# Reviewing a nanobody against a Flavobacteriales Imm11 family protein

The surface this nanobody covers on its target, an Imm11 family protein from Flavobacteriales (possibly one domain of it), centres on a loop bearing tyrosine, proline, phenylalanine and glutamate side chains. Nearby strands and loops add hydrophobic patches and lysines.

Target sequence: MKYYFLKHIINEGDIYIPFEYGDSITLLRDNKDSKLKKIPFVGKKETDYYAVTGHVISNHFKTFLELNTIPNIEFIPITFENKKKEELKAYAIKFTTTEDCIDPEKSDVVILLDTIREINKISFKKDFNMKFFLIKGYDYEIVVDNDMKEAMEKSNLKGISFTVIDENYKF

Starting nanobody, numbered sequentially rather than by an antibody scheme: QVQLQESGGGLVQPGGSLRLSCAASGDISSFPDLGWYRQSPGKQRELVATITRRGIIYHVYSVKGRFTISRENAKNAWYLQMNSLKPEDTGVYYCHAVDSDGDFSWGQGTQVTVSS

The predicted pose of the binder on its target:
């Protein structure tokens, strides 16, 4: 089974959510008190993946995921606003589980307090088989299998790319 | 639009260190995000690290603990201290800024090569 990291791609003019507001996105996703109720954005071109923090996606990407029946995720609506008070409505993906999918014998990672602190090599457990998930202890990059990658490409989702995770993958 | 210029790249052995600098042509104190991206041969340009106006730091996991980003608004500059370099860190490093109007600025890139 081939797996890929789903990468956030920003081209000039694309809508961008500054990292300064990442904590506010996370608070809103988790239904916690946030000073900001609308999150600032910059740029003008809509894409389908807006921010790694909170895994913020378009309605188009949300609809794609719903049609593909992805377990273990929820979509939390968040409103973003630019300097002109124009609104962008998008969704943070809340993963209800993360996956204990790394083969400890074939991987080179450093784990402290259930958090991955260093990744030098990832190898997946032999019987692991999911299409769209987060690795337990590493919640920054979504992982997809090859079938999901091809489905995303066919759906013409914008603002994403894929990096293969094989035995020779290096960080 | 500010103009950005990187410096500090070069050839270094595994385990070595380099310090990259980005100089901006104008005031960066209000810029919400300043960062470094890299492009390895055959790959797309990826984020390495960013520092916000308030000093919040994000590193991609592969460089966390080895690279340190810092920001010096008074000099219109920011830096990437790269320690414990690995061959996998080889690539062209670009500084990047998001200004207060939401415009992106990129440097021209500086080559970092880690090989024995």
């Amino acid at each position: 089974m081939k797996y890929y990291f789903l990468k956030h791609i920003i081209n000039e003019g694309d809508i961008y959510i500054p990292f300064e507001y990442g904590d506010s996105i996370t608070l809103l996703r988790d239904n916690k008190d946030s000073k900001l109720k609308k999150i600032p954005f910059v740029g003008k071109k809509e894409t389908d993946y807006y921010a790694v923090t909170g895994h913020v996606i378009s309605n188009h990407f949300k609809t794609f995921l719903e049609l593909n029946t992805i377990p273990n995720i929820e979509f939390i609506p968040i409103t973003f606003e630019n300097k002109k008070k124009e609104e962008l409505k998008a969704y943070a993906i809340k993963f209800t589980t993360t996956e204990d999918c790394i083969d400890p014998e074939k991987s080179d990672v450093v784990i402290l307090l259930d958090t991955i602190r260093e990744i030098n090599k990832i190898s997946f457990k032999k019987d692991f088989n999911m299409k769209f998930f987060l690795i337990k202890g590493y919640d920054y990059e979504i992982v997809v299998d090859n079938d999901m990658k091809e489905a995303m490409e066919k759906s013409n989702l914008k603002g994403i790319s894929f990096t293969v995770i094989d035995e020779n993958y290096k960080f | 639009q500010v103009q950005l210029q990187e410096s500090g790249g070069g050839l270094v052995q595994p385990g070595g260190s380099l310090r990259l600098s980005c100089a901006a042509s104008g005031d960066i104190s209000s810029f919400p995000d300043l960062g470094w991206y890299r492009q390895s041969p055959g790959k797309q340009r990826e984020l390495v690290a960013t520092i916000t106006r308030r000093g919040i730091i994000y590193h991609v996991y592969s460089v966390k603990g080895r690279f340190t980003i810092s920001r010096e608004n008074a000099k219109n500059a920011w830096y990437l201290q790269m320690n414990s370099l690995k061959p996998e860190d080889t690539g062209v490093y670009y500084c990047h800024a998001v200004d207060s109007d939401g415009d992106f600025s990129w440097g021209q890139g500086t080559q970092v090569t880690v090989s024995s």

At the outset, all three binder CDRs meet the target loop running from Tyr16 to Glu20, and framework residues extend the interface. Each mutant is compared with the parent, the best design so far. All structures and outcomes here are computed predictions, not measurements.

## Pro32 to His and Phe104 to Leu

The bottom line on this pair is improved predicted binding. In CDR1, His32 trades proline's contact with target Pro18 for a hydrogen bond to target Glu20. In CDR3, Leu104 only grazes target Ile10, whereas phenylalanine rests against both it and target Tyr16. The new bond may outweigh the lost packing, but the binder also shifts, so neither change earns sole credit. Both are carried forward.

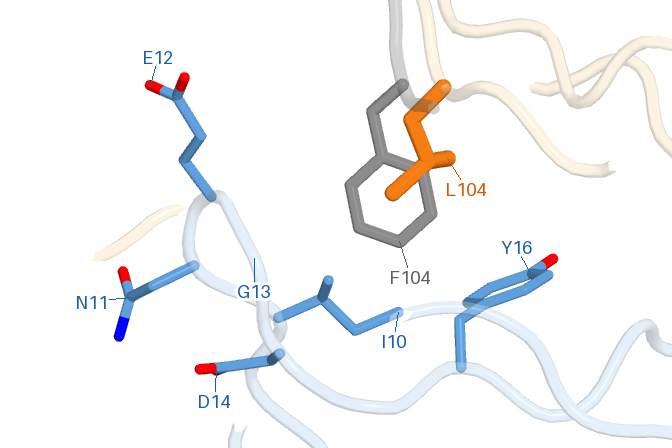
Phe104 to Leu near target Ile10 and Tyr16, with the old side chain gray, the new one orange and target residues blue. Throughout, dashed lines are the polar contacts of just the one model drawn; a bond that most other predictions lack is treated as absent in the text.

## Asp33 to Asn and Tyr58 to Trp

In this mutant, predicted recognition of the target is far poorer than in the parent, and no reliable pose emerges. The parent's Asp33 hydrogen-bonds to target Tyr16 and the backbone of target Phe19 and Glu20, while its CDR2 Tyr58 lies against target Phe19, Thr53 and Tyr140. Replacing an acceptor oxygen with an amide nitrogen could upset that network, or tryptophan could be too large.

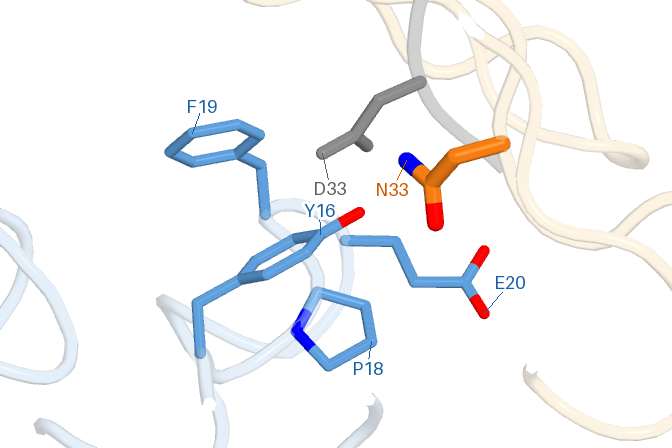
Asp33 to Asn beside target Tyr16, Pro18, Phe19 and Glu20.

## Asp33 to Leu and Arg53 to Gln

Carrying these changes, the modelled complex appears far less stable than the parent, with the binder's placement uncertain. Leucine cannot make the side-chain hydrogen bonds of Asp33, and neutral glutamine cannot replace the salt bridge from CDR2 Arg53 to target Glu20.

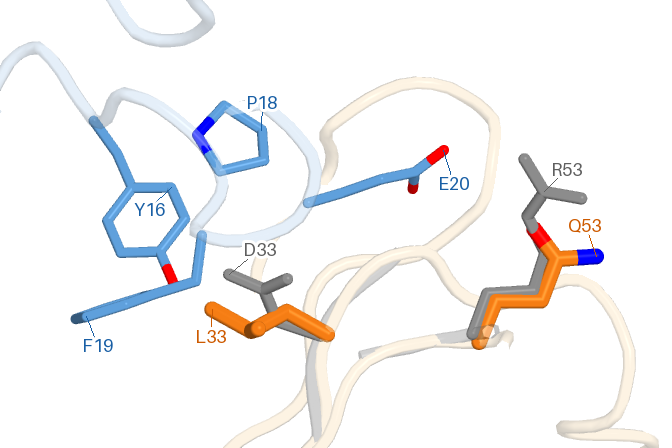
Asp33 to Leu and Arg53 to Gln, laid onto the parent's pose, with target Tyr16, Phe19 and Glu20.

## Asp33 to Trp and Ile56 to Lys

The verdict here is much poorer predicted binding, without a dependable pose. Ile56 in CDR2 only brushes target Asp23 in the parent, so the likelier cause is a bulky ring replacing the closely bonded Asp33.

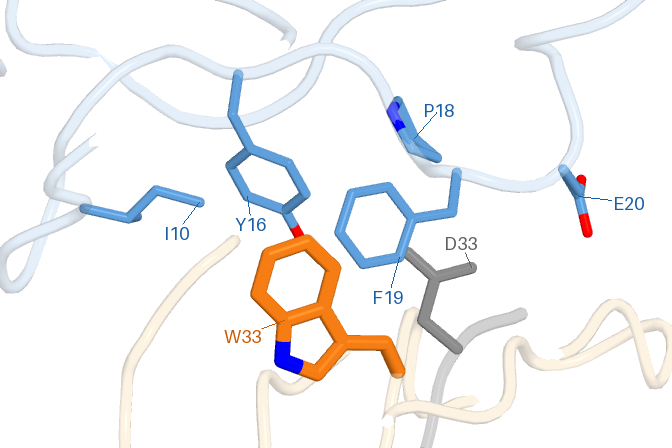
Asp33 to Trp among target Ile10, Tyr16, Pro18, Phe19 and Glu20.

## Thr50 to Ser and Asp101 to Asn

Recognition by this mutant is predicted to be poorer than by the parent. Ser50 in CDR2 still meets target Phe19, though with one methyl group fewer. Asn101 in CDR3 loses a backbone hydrogen bond to target Lys83 and hardly reaches it. Either loss could matter, and framework contacts also rearrange.

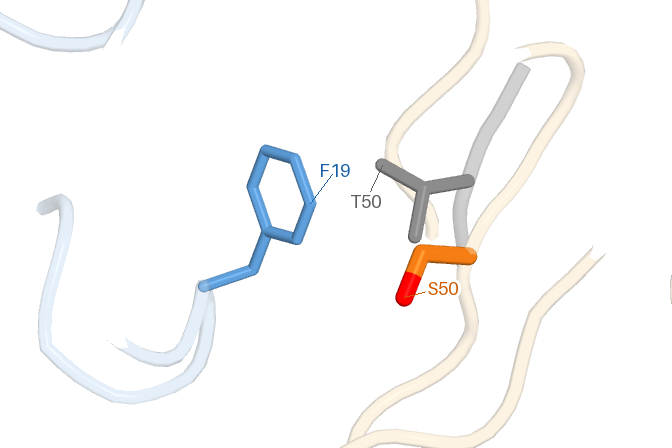
Thr50 to Ser next to target Phe19.

## Thr52 to Ser and Arg53 to Pro

With these CDR2 changes, the computed complex looks much less stable than the parent. Thr52 touches target Phe19 and Glu20, but serine keeps only the latter contact. Pro53 stays against target Glu20 without the salt bridge. The binder shifts, and its Asp33 loses a bond to the target backbone, perhaps because proline reshapes CDR2.

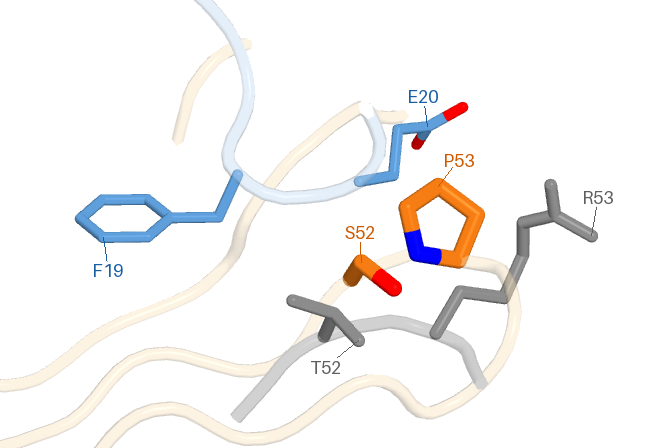
Thr52 to Ser and Arg53 to Pro beside target Phe19 and Glu20.

## His32 to Arg and Tyr58 to Thr

The net result of this pair is weaker predicted binding. Arg32 hydrogen-bonds to target Tyr21 in place of target Glu20. Thr58 retains target Phe19 and Tyr140 but loses target Thr53, suggesting that a short side chain covers this patch less well than a ring.

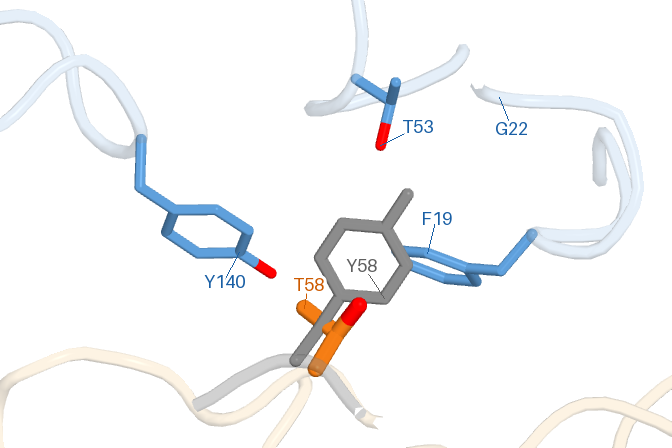
Tyr58 to Thr with target Phe19, Thr53 and Tyr140.

## His32 to Leu and Asp33 to Gln

In this mutant, modelled recognition falls far below the parent's, and no trustworthy arrangement is found. Leucine cannot reproduce histidine's hydrogen bond to target Glu20. Glutamine is polar, but longer than aspartate and uncharged, so it may fit the target loop poorly.

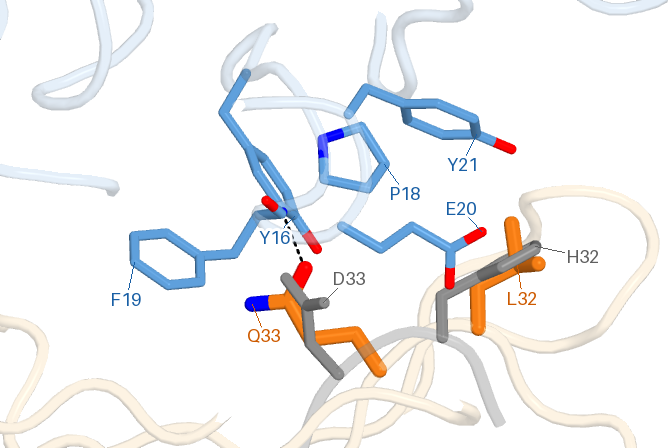
His32 to Leu and Asp33 to Gln near target Tyr16, Phe19, Glu20 and Tyr21.

## Thr52 to Phe and Tyr58 to Phe

Carrying both phenylalanines, the complex is predicted to be far less stable than the parent, and its geometry is unresolved. A ring at position 52 may crowd target Phe19 and Glu20, where threonine fits. Position 58 loses only a hydroxyl, whose contribution cannot be separated out.

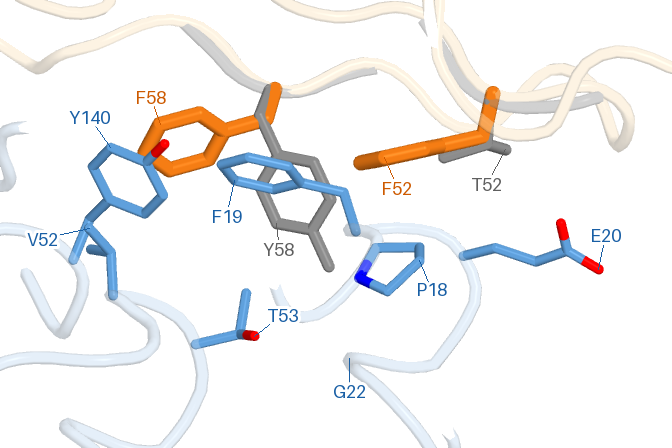
Thr52 to Phe and Tyr58 to Phe, laid onto the parent's pose, with target Phe19, Glu20, Thr53 and Tyr140.

## Tyr58 to Glu and Val98 to Phe

On balance, these changes give poorer predicted binding. In CDR3, Phe98 keeps valine's contact with target Tyr16 and adds target Pro18 and Val42. Glu58, however, scarcely reaches target Phe19 and Tyr140. A carboxylate probably suits these aromatic neighbours badly, and some framework contacts disappear too.

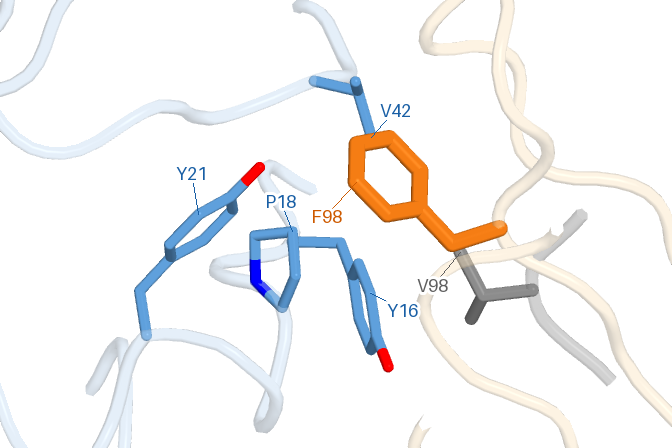
Val98 to Phe among target Tyr16, Pro18, Tyr21 and Val42.

## Arg53 to Ser and Tyr58 to Ser

In the double serine mutant, expected recognition is much poorer than in the parent, and the binder cannot be placed with confidence. Serine offers neither the charge that pairs with target Glu20 nor the ring that covers target Phe19, so CDR2 plausibly loses two holds at once.

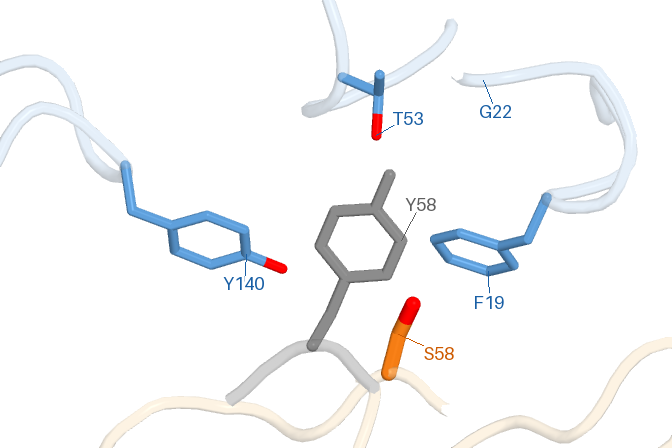
Tyr58 to Ser near target Phe19, Thr53 and Tyr140.

## Thr52 to Val and Gly102 to Trp

With this pair, the modelled complex appears far more stable than the parent. Gly102 in CDR3 merely skims target Val42, whereas tryptophan lies against target Tyr21, Pro40, Val42 and Lys83. Val52, shaped like threonine, preserves the contacts with target Phe19 and Glu20.

The pose shifts, and binder Tyr58 gains a hydrogen bond to the backbone of target Phe19. Covering a largely nonpolar patch with the indole ring likely drives the gain, although no mutant isolates it. Both changes join the parent.

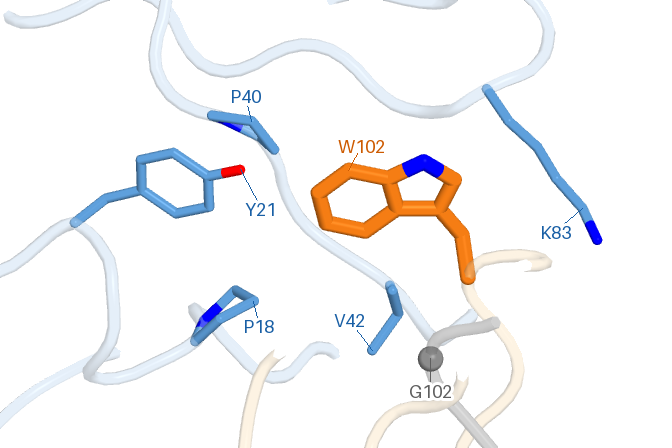
Gly102 to Trp with target Tyr21, Pro40, Val42 and Lys83.

## Val52 to Phe and Tyr58 to Ala

The bottom line on these changes is far weaker predicted binding. Phe52 still contacts target Phe19 and Glu20, but Ala58 gives up tyrosine's hydrogen bond and most of its packing. Binder Arg53 and Arg54 also lose contacts with target Glu20, possibly displaced by the new ring.

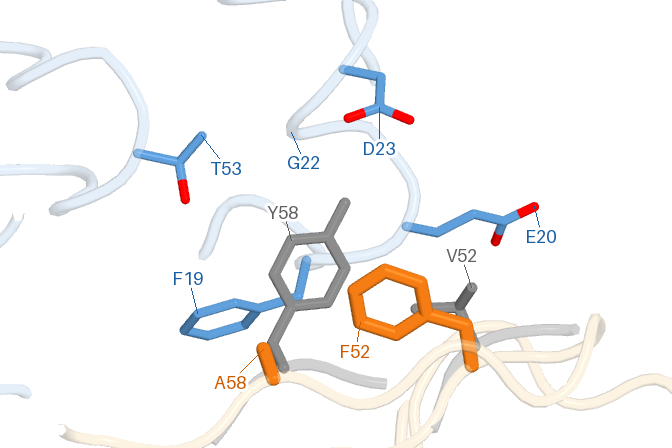
Val52 to Phe and Tyr58 to Ala beside target Phe19, Glu20 and Thr53.

## His96 to Leu and Asp103 to Glu

In this CDR3 mutant, predicted recognition improves over the parent. Leu96 sits against target Tyr16 as histidine does, and Glu103 maintains aspartate's salt bridge to target Lys83. The unchanged contacts do not explain the gain, though leucine may be easier to bury beside a ring. Both changes are kept.

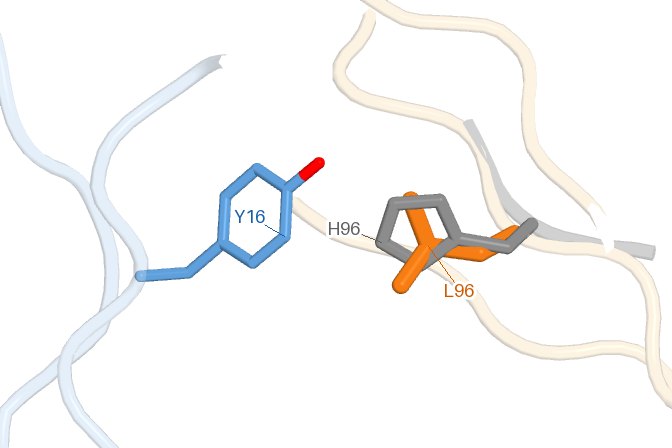
His96 to Leu next to target Tyr16.

## Tyr58 to Leu and Leu96 to Asp

Carrying this pair, the computed complex appears much less stable than the parent. Leu58 touches target Phe19 but loses the hydrogen bond to its backbone, and Asp96 retains little contact with target Tyr16. Binder Asp33 and Tyr61 lose contacts as well. The missing hydroxyl and a charge at a packing site may both contribute.

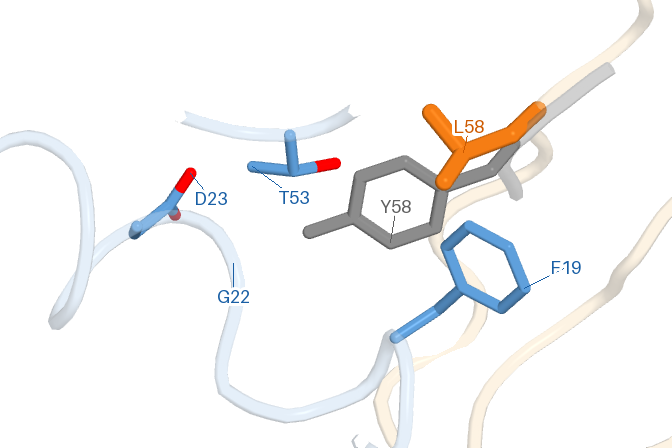
Tyr58 to Leu near target Phe19, Gly22, Asp23 and Thr53.

## What the target asks of a binder

The best design overall carries His32, Val52, Leu96, Trp102, Glu103 and Leu104. Its interface is confidently modelled, and it is predicted to bind far better than the starting nanobody.

Final sequence: QVQLQESGGGLVQPGGSLRLSCAASGDISSFHDLGWYRQSPGKQRELVATIVRRGIIYHVYSVKGRFTISRENAKNAWYLQMNSLKPEDTGVYYCLAVDSDWELSWGQGTQVTVSS

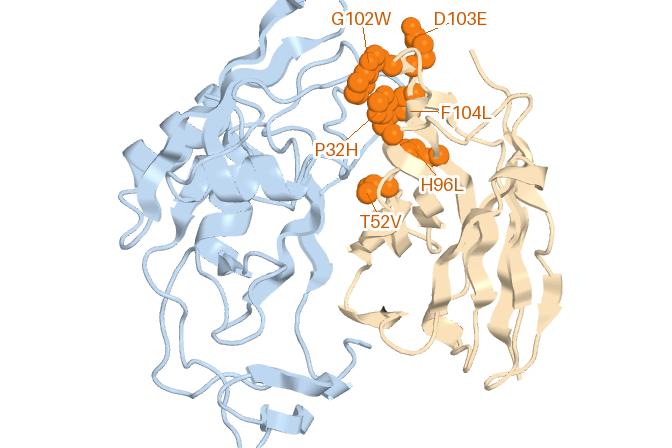
The whole final complex, with the target pale blue, the binder pale orange and side chains that differ from the start as orange spheres.

The predictions favor a polar grip on the central target loop: Asp33 bonding to target Tyr16 and the backbone, with His32 and positively charged Arg53 engaging target Glu20. Around target Phe19, they favor Tyr58 and compact, branched side chains at positions 50 and 52. In CDR3, they favor leucine at 96 against target Tyr16, a large aromatic at 102 over target Tyr21, Pro40 and Val42, and an acid at 103 beside target Lys83. Framework Tyr61, never varied, adds bonds to the backbone of target Arg117 and Ile119.

Every mutant replacing Asp33, Arg53 or Tyr58 fares worse in the predictions, as do those with phenylalanine or serine at 52 or aspartate at 96. These are the changes to avoid, with the caveat that each is seen only alongside a second change.